# Nanobody substitutions at the surface of a cytochrome c domain protein

The starting design is a 126-residue nanobody (VHH) that the modelling cannot place reliably on its target, a cytochrome c domain-containing protein from Pseudomonadota. All structures and binding outcomes described here are computed predictions, with no experimental measurements behind them.

Target sequence: MKFTVRPLFITFAMVSVLSACGDSLNSADANNAKAVALGEKLYAAKCAECHGKNLEGQPEWRSLKEDGTLPAPPHDDSGHTWHHDDQLLFKYTKLGGAGIAPPSFKSAMPAFGADLSDSDIWAVLSYIKSRWSPQAQARQAQLNKQP

Starting design: QVQLQESGGGLVAAGGSLRLSCAASGNTSSIKISGWYRQAPGKERELVASIDDDGDTIYADSVKGRFTISRDNAKNTVYLAMASLKPEDTAVYYCAARKTLGIPRYLPSGSDDLYWGQGTQVTVSS

Computed backbone of the complex, before any changes:
Amino acid sequence: MKFTVRPLFITFAMVSVLSACGDSLNSADANNAKAVALGEKLYAAKCAECHGKNLEGQPEWRSLKEDGTLPAPPHDDSGHTWHHDDQLLFKYTKLGGAGIAPPSFKSAMPAFGADLSDSDIWAVLSYIKSRWSPQAQARQAQLNKQP
Amino acid sequence: QVQLQESGGGLVAAGGSLRLSCAASGNTSSIKISGWYRQAPGKERELVASIDDDGDTIYADSVKGRFTISRDNAKNTVYLAMASLKPEDTAVYYCAARKTLGIPRYLPSGSDDLYWGQGTQVTVSS
Repeated sequence: MKFTVRPLFITFAMVSVLSACGDSLNSADANNAKAVALGEKLYAAKCAECHGKNLEGQPEWRSLKEDGTLPAPPHDDSGHTWHHDDQLLFKYTKLGGAGIAPPSFKSAMPAFGADLSDSDIWAVLSYIKSRWSPQAQARQAQLNKQP
Repeated sequence: QVQLQESGGGLVAAGGSLRLSCAASGNTSSIKISGWYRQAPGKERELVASIDDDGDTIYADSVKGRFTISRDNAKNTVYLAMASLKPEDTAVYYCAARKTLGIPRYLPSGSDDLYWGQGTQVTVSS
């Protein structure tokens, strides 16, 4: 049903505002307050069970378990998430460990591409970045400048 | 075209210590992950420890708390400090290196893109 009679004249303002809000994220940005707020909610719902609600990870996360998998690492400064560029972090979250690694690799990290949109994944990464020290953020930013 | 040369193996009493060295030569700037495997008689090679180009380390459960991997980039050398050695640690220890990064950043058993050293024997007497 068309809103031809609709006060279409009102809709112009609404359409422009929605387009300007950046409702589709394509990068991780710790200074984007809306992305960080969304990312915090998604992290709590989807990530915190394994990675800790305070980003602390699991005990002994640097040691292989007997089944050959690693425990979930911290996502704060004490882990190594900030040692990877944004594109690798995005692909890992979307595709999971099994989707990124050689067939012999055993991973307990699931693929989130069916549960989270690309924009949602960028929001989660924006939140995680916002929790890093300025030094860790700066170092990770240098990785993103490399081809 | 990476060549790896291990040294530091030998005979040691249980409870003792050894340090293995792995010197890399050739196109060493392409190495992203280095590490140590071991193979006991009649057993498959198993990962002992790995270290990547950011210094992130992974250890096998059986050696955690006793072994330490480290790297000296100026010398293109990776070390395995082994303490509290047990007879079960007796094996040929192989240095390995890999050019490809992944997540997690370690040397999984059975990877097809590894460079290998010739091996050094470690024997732990009871």

Numbering runs sequentially along each chain and follows no antibody scheme. Every substitution is in the binder, and each variant is built on the running best and compared with it.

## The CDR2 and CDR3 loops

The modelled interface after I58M and G110R is plausibly less stable than that of the starting design. The pair puts a flexible methionine in place of a branched isoleucine in CDR2 and adds a long, positive side chain to CDR3. Neither design has a reliable pose, so contacts cannot explain the loss.

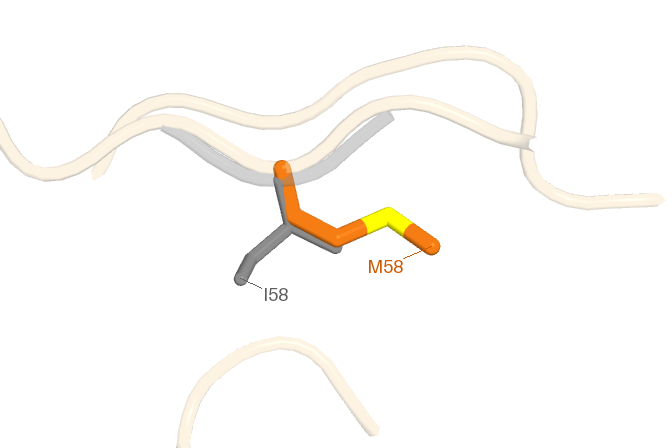
Close-up of I58M with the old binder laid onto the new pose, the old side chain gray and the new one orange; target residues, blue in these close-ups, are too distant to be drawn. Throughout, dashed lines are the polar contacts of just the one model drawn; only those that persist from model to model count as bonds in the text.

It seems from the prediction that D56S, when placed in the running best, is unfavorable to binding. Serine keeps this CDR2 position small and polar but removes its negative charge. The carboxylate may be useful, although the binder's placement is too uncertain to identify a partner for it.

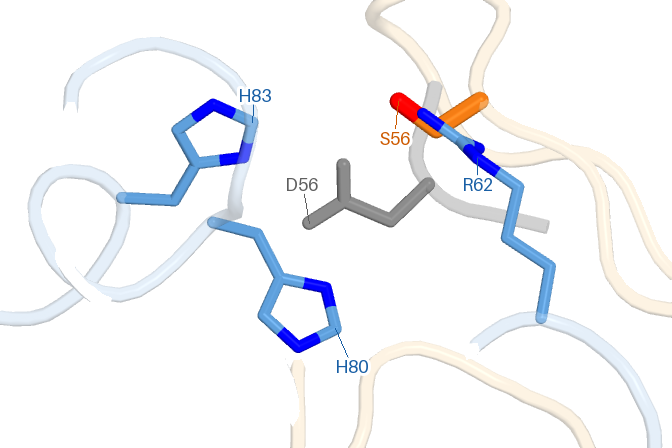
D56S with target residues R62, H80 and H83.

The variant carrying I103L and R105Q is predicted to underperform the running best. In CDR3, leucine shifts the branch point of a hydrophobic side chain, and glutamine replaces a positive charge with a neutral amide. With no dependable pose before or after, the cause remains open.

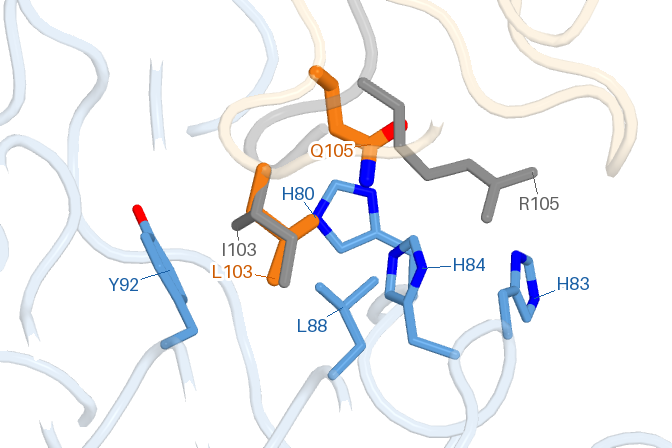
I103L and R105Q with target residues H80, H83, H84, L88 and Y92.

The expected effect of G110T is that binding gets neither stronger nor weaker. Threonine restricts the CDR3 backbone more than glycine does and adds a hydroxyl, but the binder still finds no definite position. The substitution is not kept.

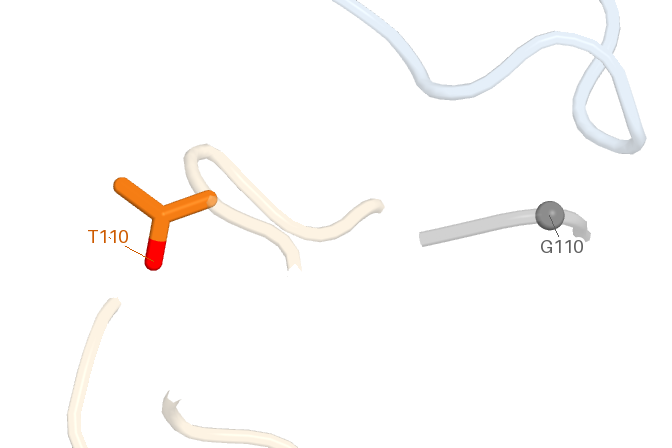
G110T with the old binder laid onto the new pose and no target residue near enough to draw.

With Y106R, the binder is predicted to hold the target less strongly. An aromatic ring in CDR3 gives way to a flexible, charged side chain, which may remove a useful packing surface, though no trustworthy contacts are available to show it. The starting design remains the running best.

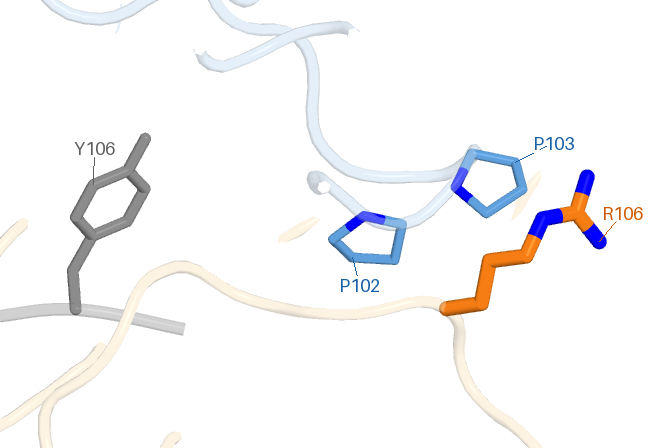
Y106R with the old binder laid onto the new pose, beside target residues P102 and P103.

## Binder position 54 and the target helices

The modelled interface after D54W is plausibly far more stable. With aspartate at this CDR2 position the binder has no settled placement, whereas with tryptophan it takes a defined one, the indole lying against target W82, H83, R139 and L143.

These helical residues offer aromatic rings, an aliphatic side chain and a flat guanidinium group, all good partners for a broad ring system. Tryptophan therefore probably acts as an anchor. As the only substitution in this variant, D54W accounts for the gain, and it is carried forward.

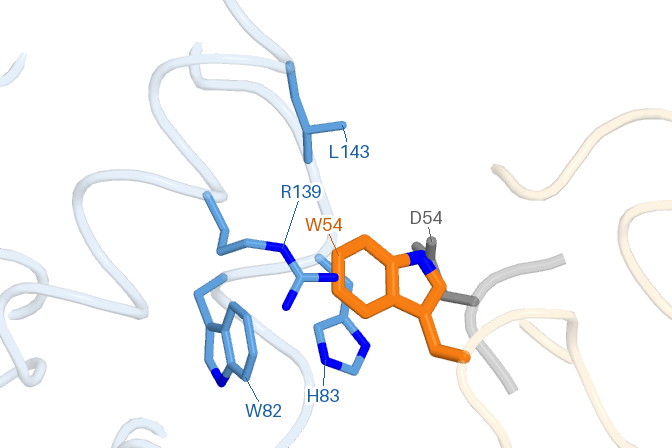
D54W with target residues W82, H83, R139 and L143.

## The CDR3 face and the CDR2 edge

It seems that T57A, I103T and P108E, placed together in the running best, are highly unfavorable to predicted binding. Beforehand, binder I103 rests on target H84, L88 and Y92, while binder T57 and P108 only graze target R62 and S104, respectively. Afterward the binder cannot be placed reliably. A smaller, polar threonine on a largely hydrophobic patch is a reasonable suspect, but the other substitutions may share the blame.

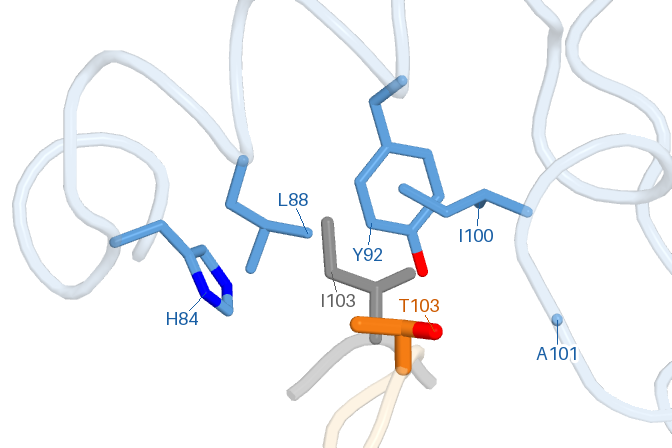
I103T with target residues H84, L88, Y92, I100 and A101.

The set G102R and I103F is predicted to outperform the running best. Binder G102 brushes target H84 and L88, and the arginine replacing it makes no lasting contact. Binder F103 keeps the isoleucine's contacts with target H84, L88 and Y92 and also reaches I100. Elsewhere, binder D56 comes to rest on target H80, while binder R105 loses its packing on that residue and its hydrogen bonds to target H83 and H84.

The larger ring may cover the hydrophobic patch well enough to outweigh those losses, although an indirect contribution from G102R cannot be excluded. Both substitutions enter the running best.

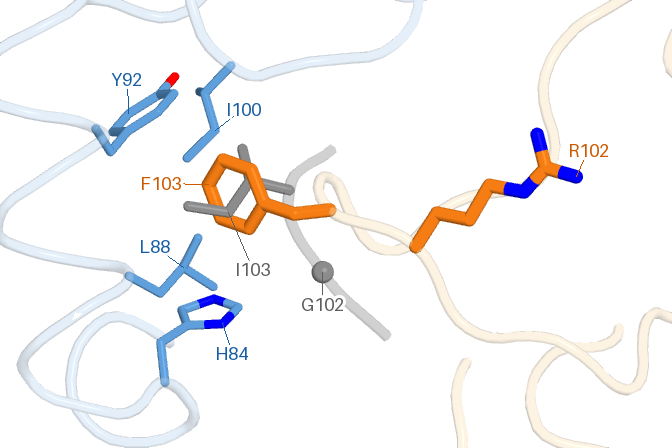
I103F and G102R with target residues H84, L88, Y92 and I100.

The likely effect of I58M with S109T is that computed binding stays about the same. Methionine lies against target L64 and L70 just as isoleucine does, suggesting that these leucines accept either hydrophobic partner. Binder T109 lightly touches target S104, where serine has no steady contact. The pair is not carried forward.

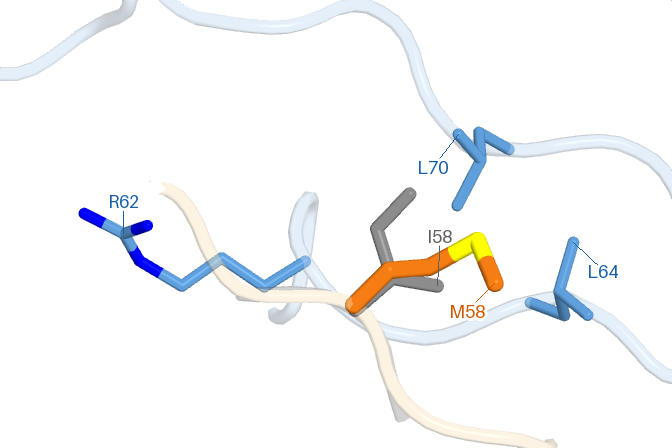
I58M with target residues R62, L64 and L70.

If the binder is edited by F103A, it is expected to bind far less strongly. Phenylalanine spans target H84, L88, Y92 and I100, but the methyl group of alanine only just reaches L88. Binder P104 picks up contact with target Y92, evidently without compensating. This single substitution indicates that the patch depends on a bulky hydrophobic side chain, and F103 stays.

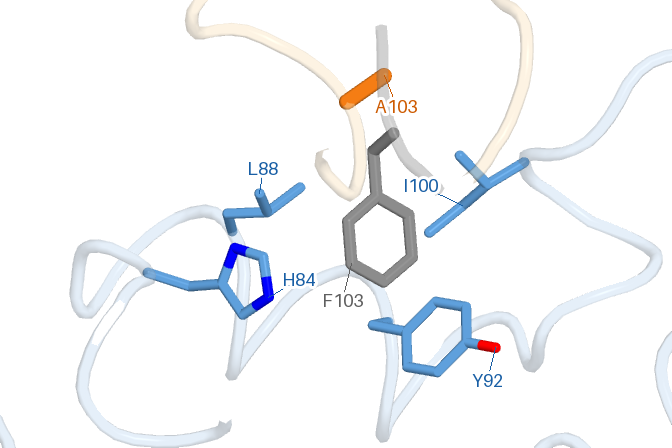
F103A with target residues H84, L88, Y92 and I100.

After P104I, the predicted interface is plausibly much less stable. Binder P104 sits against target F105, and isoleucine extends that contact to target A101 and P102. However, the neighboring binder residue F103 loses its hold on target H84 and Y92. Proline constrains the backbone and may keep the loop in a shape that presents the phenylalanine well, a role that extra local contact does not appear to replace.

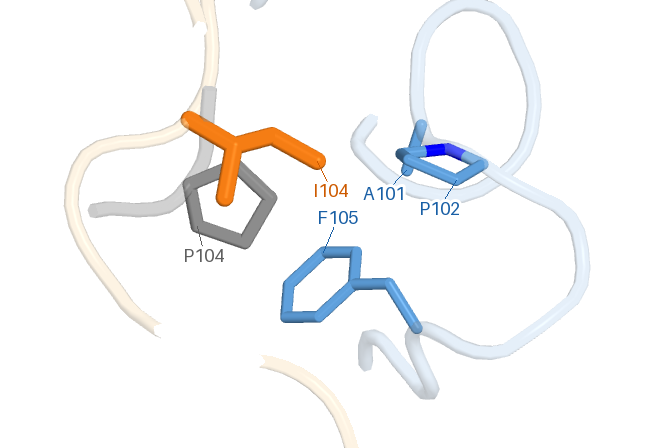
P104I with target residues A101, P102 and F105.

In the running best, T57A, I58M and Y106R together appear strongly unfavorable to modelled binding. Before the change, binder T57 skims target R62, binder I58 meets target L64 and L70, and binder Y106 leans on target F105. No dependable pose remains afterward. Y106R is unfavorable alone in the starting design and I58M is tolerated alongside S109T, which points toward the lost tyrosine ring, although T57A may also contribute.

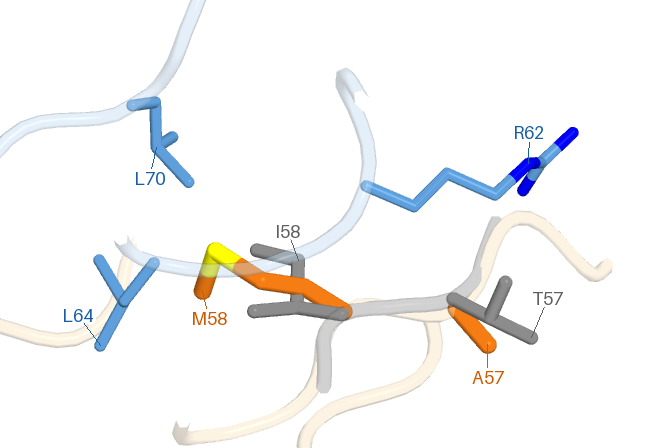
I58M and T57A with target residues R62, L64 and L70.

The combination of W54H, I58W and R105N is predicted to fall far short of the running best. Histidine offers target W82, H83, R139 and L143 a much smaller ring, tryptophan adds bulk where isoleucine meets target L64 and L70, and asparagine shortens the side chain that lies on target H84. The binder's placement becomes uncertain. A weakened anchor and crowding are both possible causes, and the set is discarded.

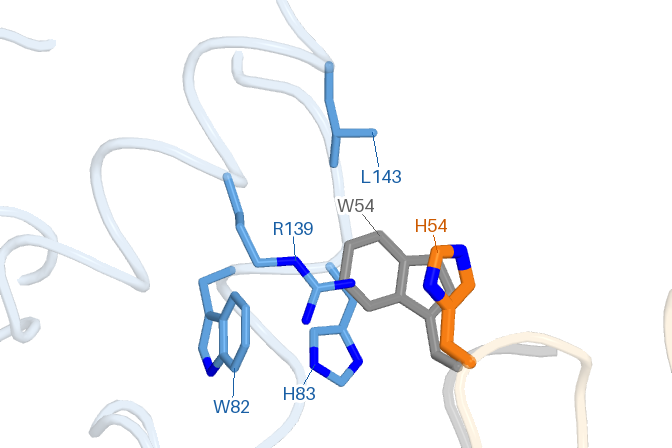
W54H with the variant laid onto the earlier design's pose, beside target residues W82, H83, R139 and L143.

## CDR3 beside the target loop at S104 and F105

The predicted effect of P108L, S109T and G110P is that binding gets stronger. Binder P108 has a glancing contact with target S104 that leucine does not maintain. Binder positions 109 and 110, previously without steady contacts, now meet that serine, T109 closely and P110 only lightly.

The wider interface also shifts. Binder T57 gains a backbone hydrogen bond to target R62, binder F103 trades target H84 for A101 and F105, and binder Y106 leaves target F105. Moving the proline along CDR3 may reshape the loop and improve how the whole binder sits. No single substitution can take the credit, and all three are carried forward.

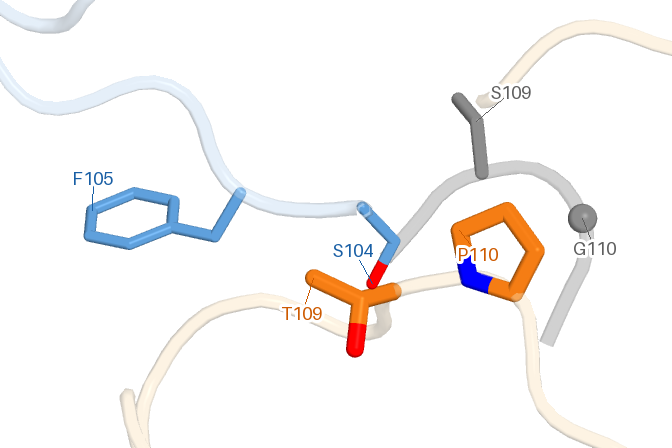
S109T and G110P with the old binder laid onto the new pose, beside target residues S104 and F105.

## CDR2 along the target's histidines and R62 loop

With W54Y, Y59E and R105Q, the binder is expected to bind much less strongly. Tyrosine retains the tryptophan's contacts with target W82, H83 and R139 but misses L143. Binder E59 preserves the backbone hydrogen bonds to target R62 and L64 and adds packing and a hydrogen bond with S63. Binder Q105 still rests on target H84, and binder D56 gains a salt bridge to target R62.

The added polar contacts do not rescue the variant, perhaps because they must displace water to form. Reduced hydrophobic coverage at position 54 is a plausible cause of the loss, though it is not isolated here.

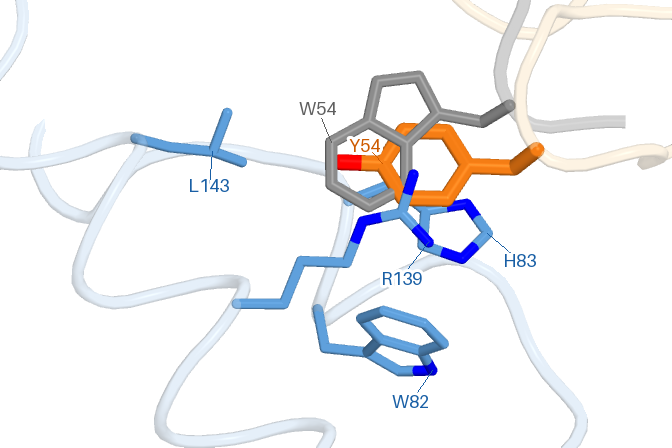
W54Y with target residues W82, H83, R139 and L143.

The computed interface after W54D, T57I and Y106I is plausibly far less stable. Aspartate touches target H83 and forms a salt bridge with R139, but abandons W82 and L143. Binder I57 only grazes target R62, without the former backbone hydrogen bond. Binder Y106 covers target L70, H80 and H84 in the running best, whereas isoleucine reaches only H80. Binder D61 also comes against target E66, a like charge. The salt bridge appears to be a poor exchange for the combined losses, and the running best stands.

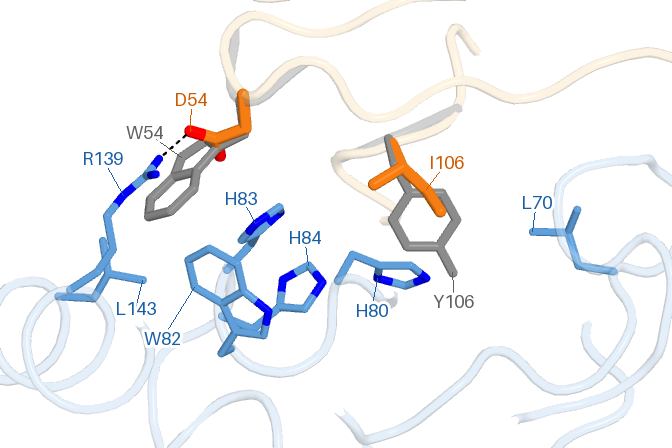
W54D and Y106I with target residues L70, H80, W82, H83, H84, R139 and L143.

It seems that Y59V and T109I, when placed in the running best, are unfavorable to predicted binding. Valine keeps the backbone hydrogen bonds to target R62 and L64, and binder D61 adds backbone pairing with target L64. Binder I109 lies on target P102 and F105 instead of S104. These contacts do not clearly explain the decline, and neither substitution is kept.

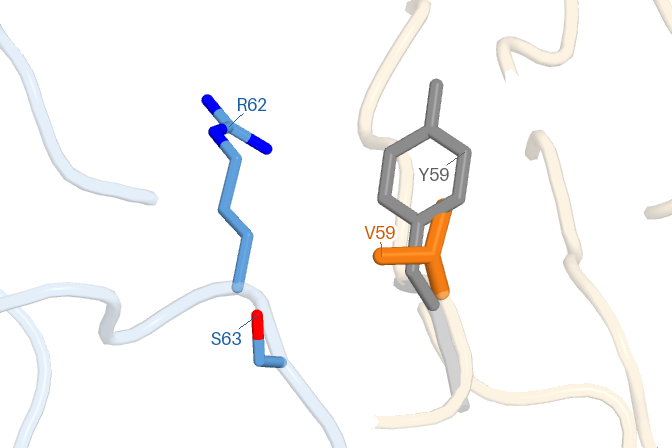
Y59V with target residues R62 and S63.

The D56F variant is predicted to underperform the running best by a wide margin. Binder D56 nestles against target H80 and hydrogen-bonds to H83, while the phenylalanine variant has no reliable pose. A phenyl ring cannot replace that bond and may be too large for the site. Because the smaller serine is also unfavorable in the starting design, the carboxylate itself probably matters.

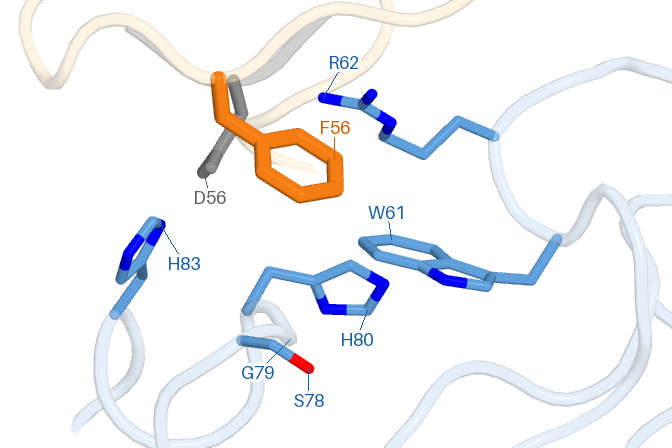
D56F with target residues W61, R62, S78, G79, H80 and H83.

## The whole interface

The best design overall carries D54W, G102R, I103F, P108L, S109T and G110P. It is predicted to bind far better than the starting design, and its interface is modelled with confidence.

Final design: QVQLQESGGGLVAAGGSLRLSCAASGNTSSIKISGWYRQAPGKERELVASIDDWGDTIYADSVKGRFTISRDNAKNTVYLAMASLKPEDTAVYYCAARKTLRFPRYLLTPSDDLYWGQGTQVTVSS

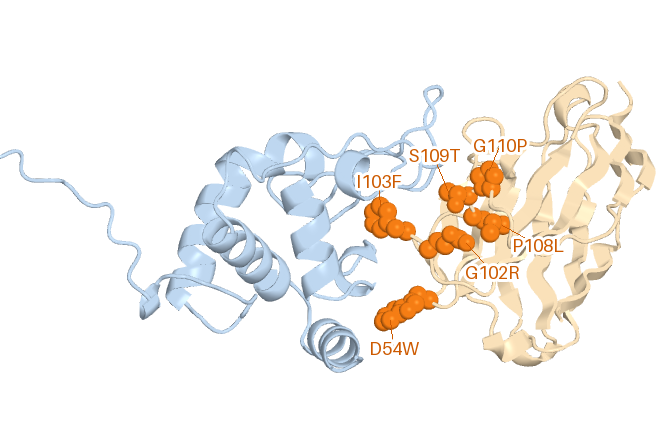
The whole final complex, with the target pale blue, the binder pale orange and side chains that differ from the start shown as orange spheres.

The predictions favor large hydrophobic anchors in both CDR2 and CDR3. At binder position 54, tryptophan covers target W82, H83, R139 and L143. At position 103, phenylalanine covers target L88, Y92, I100, A101 and F105, apparently supported by binder P104. The target's histidines suit a mix of polar and aromatic partners: binder D56 at H80 and H83, binder R105 at H84, and binder Y106 across H80, H84 and nearby target L70. Every variant replacing R105 fares worse, although none changes it alone.

At the edges, the favored design uses backbone hydrogen bonds from binder T57 and Y59 to the target loop around R62 and L64, with a medium-sized hydrophobic side chain at binder position 58. In the framework, binder K64 forms a salt bridge with target E60, and binder D61 touches target K65 while lying near the like-charged E66; neither position is tested. Binder L107 and T109 meet target F105 and S104, respectively, and the L108, T109 and P110 segment is favored as a unit.

The predictions argue against shrinking either anchor, replacing binder P104 with isoleucine, or giving up the carboxylate at 56 or the aromatic ring at 106. They favor preserving this core over adding peripheral hydrogen bonds or salt bridges at its expense.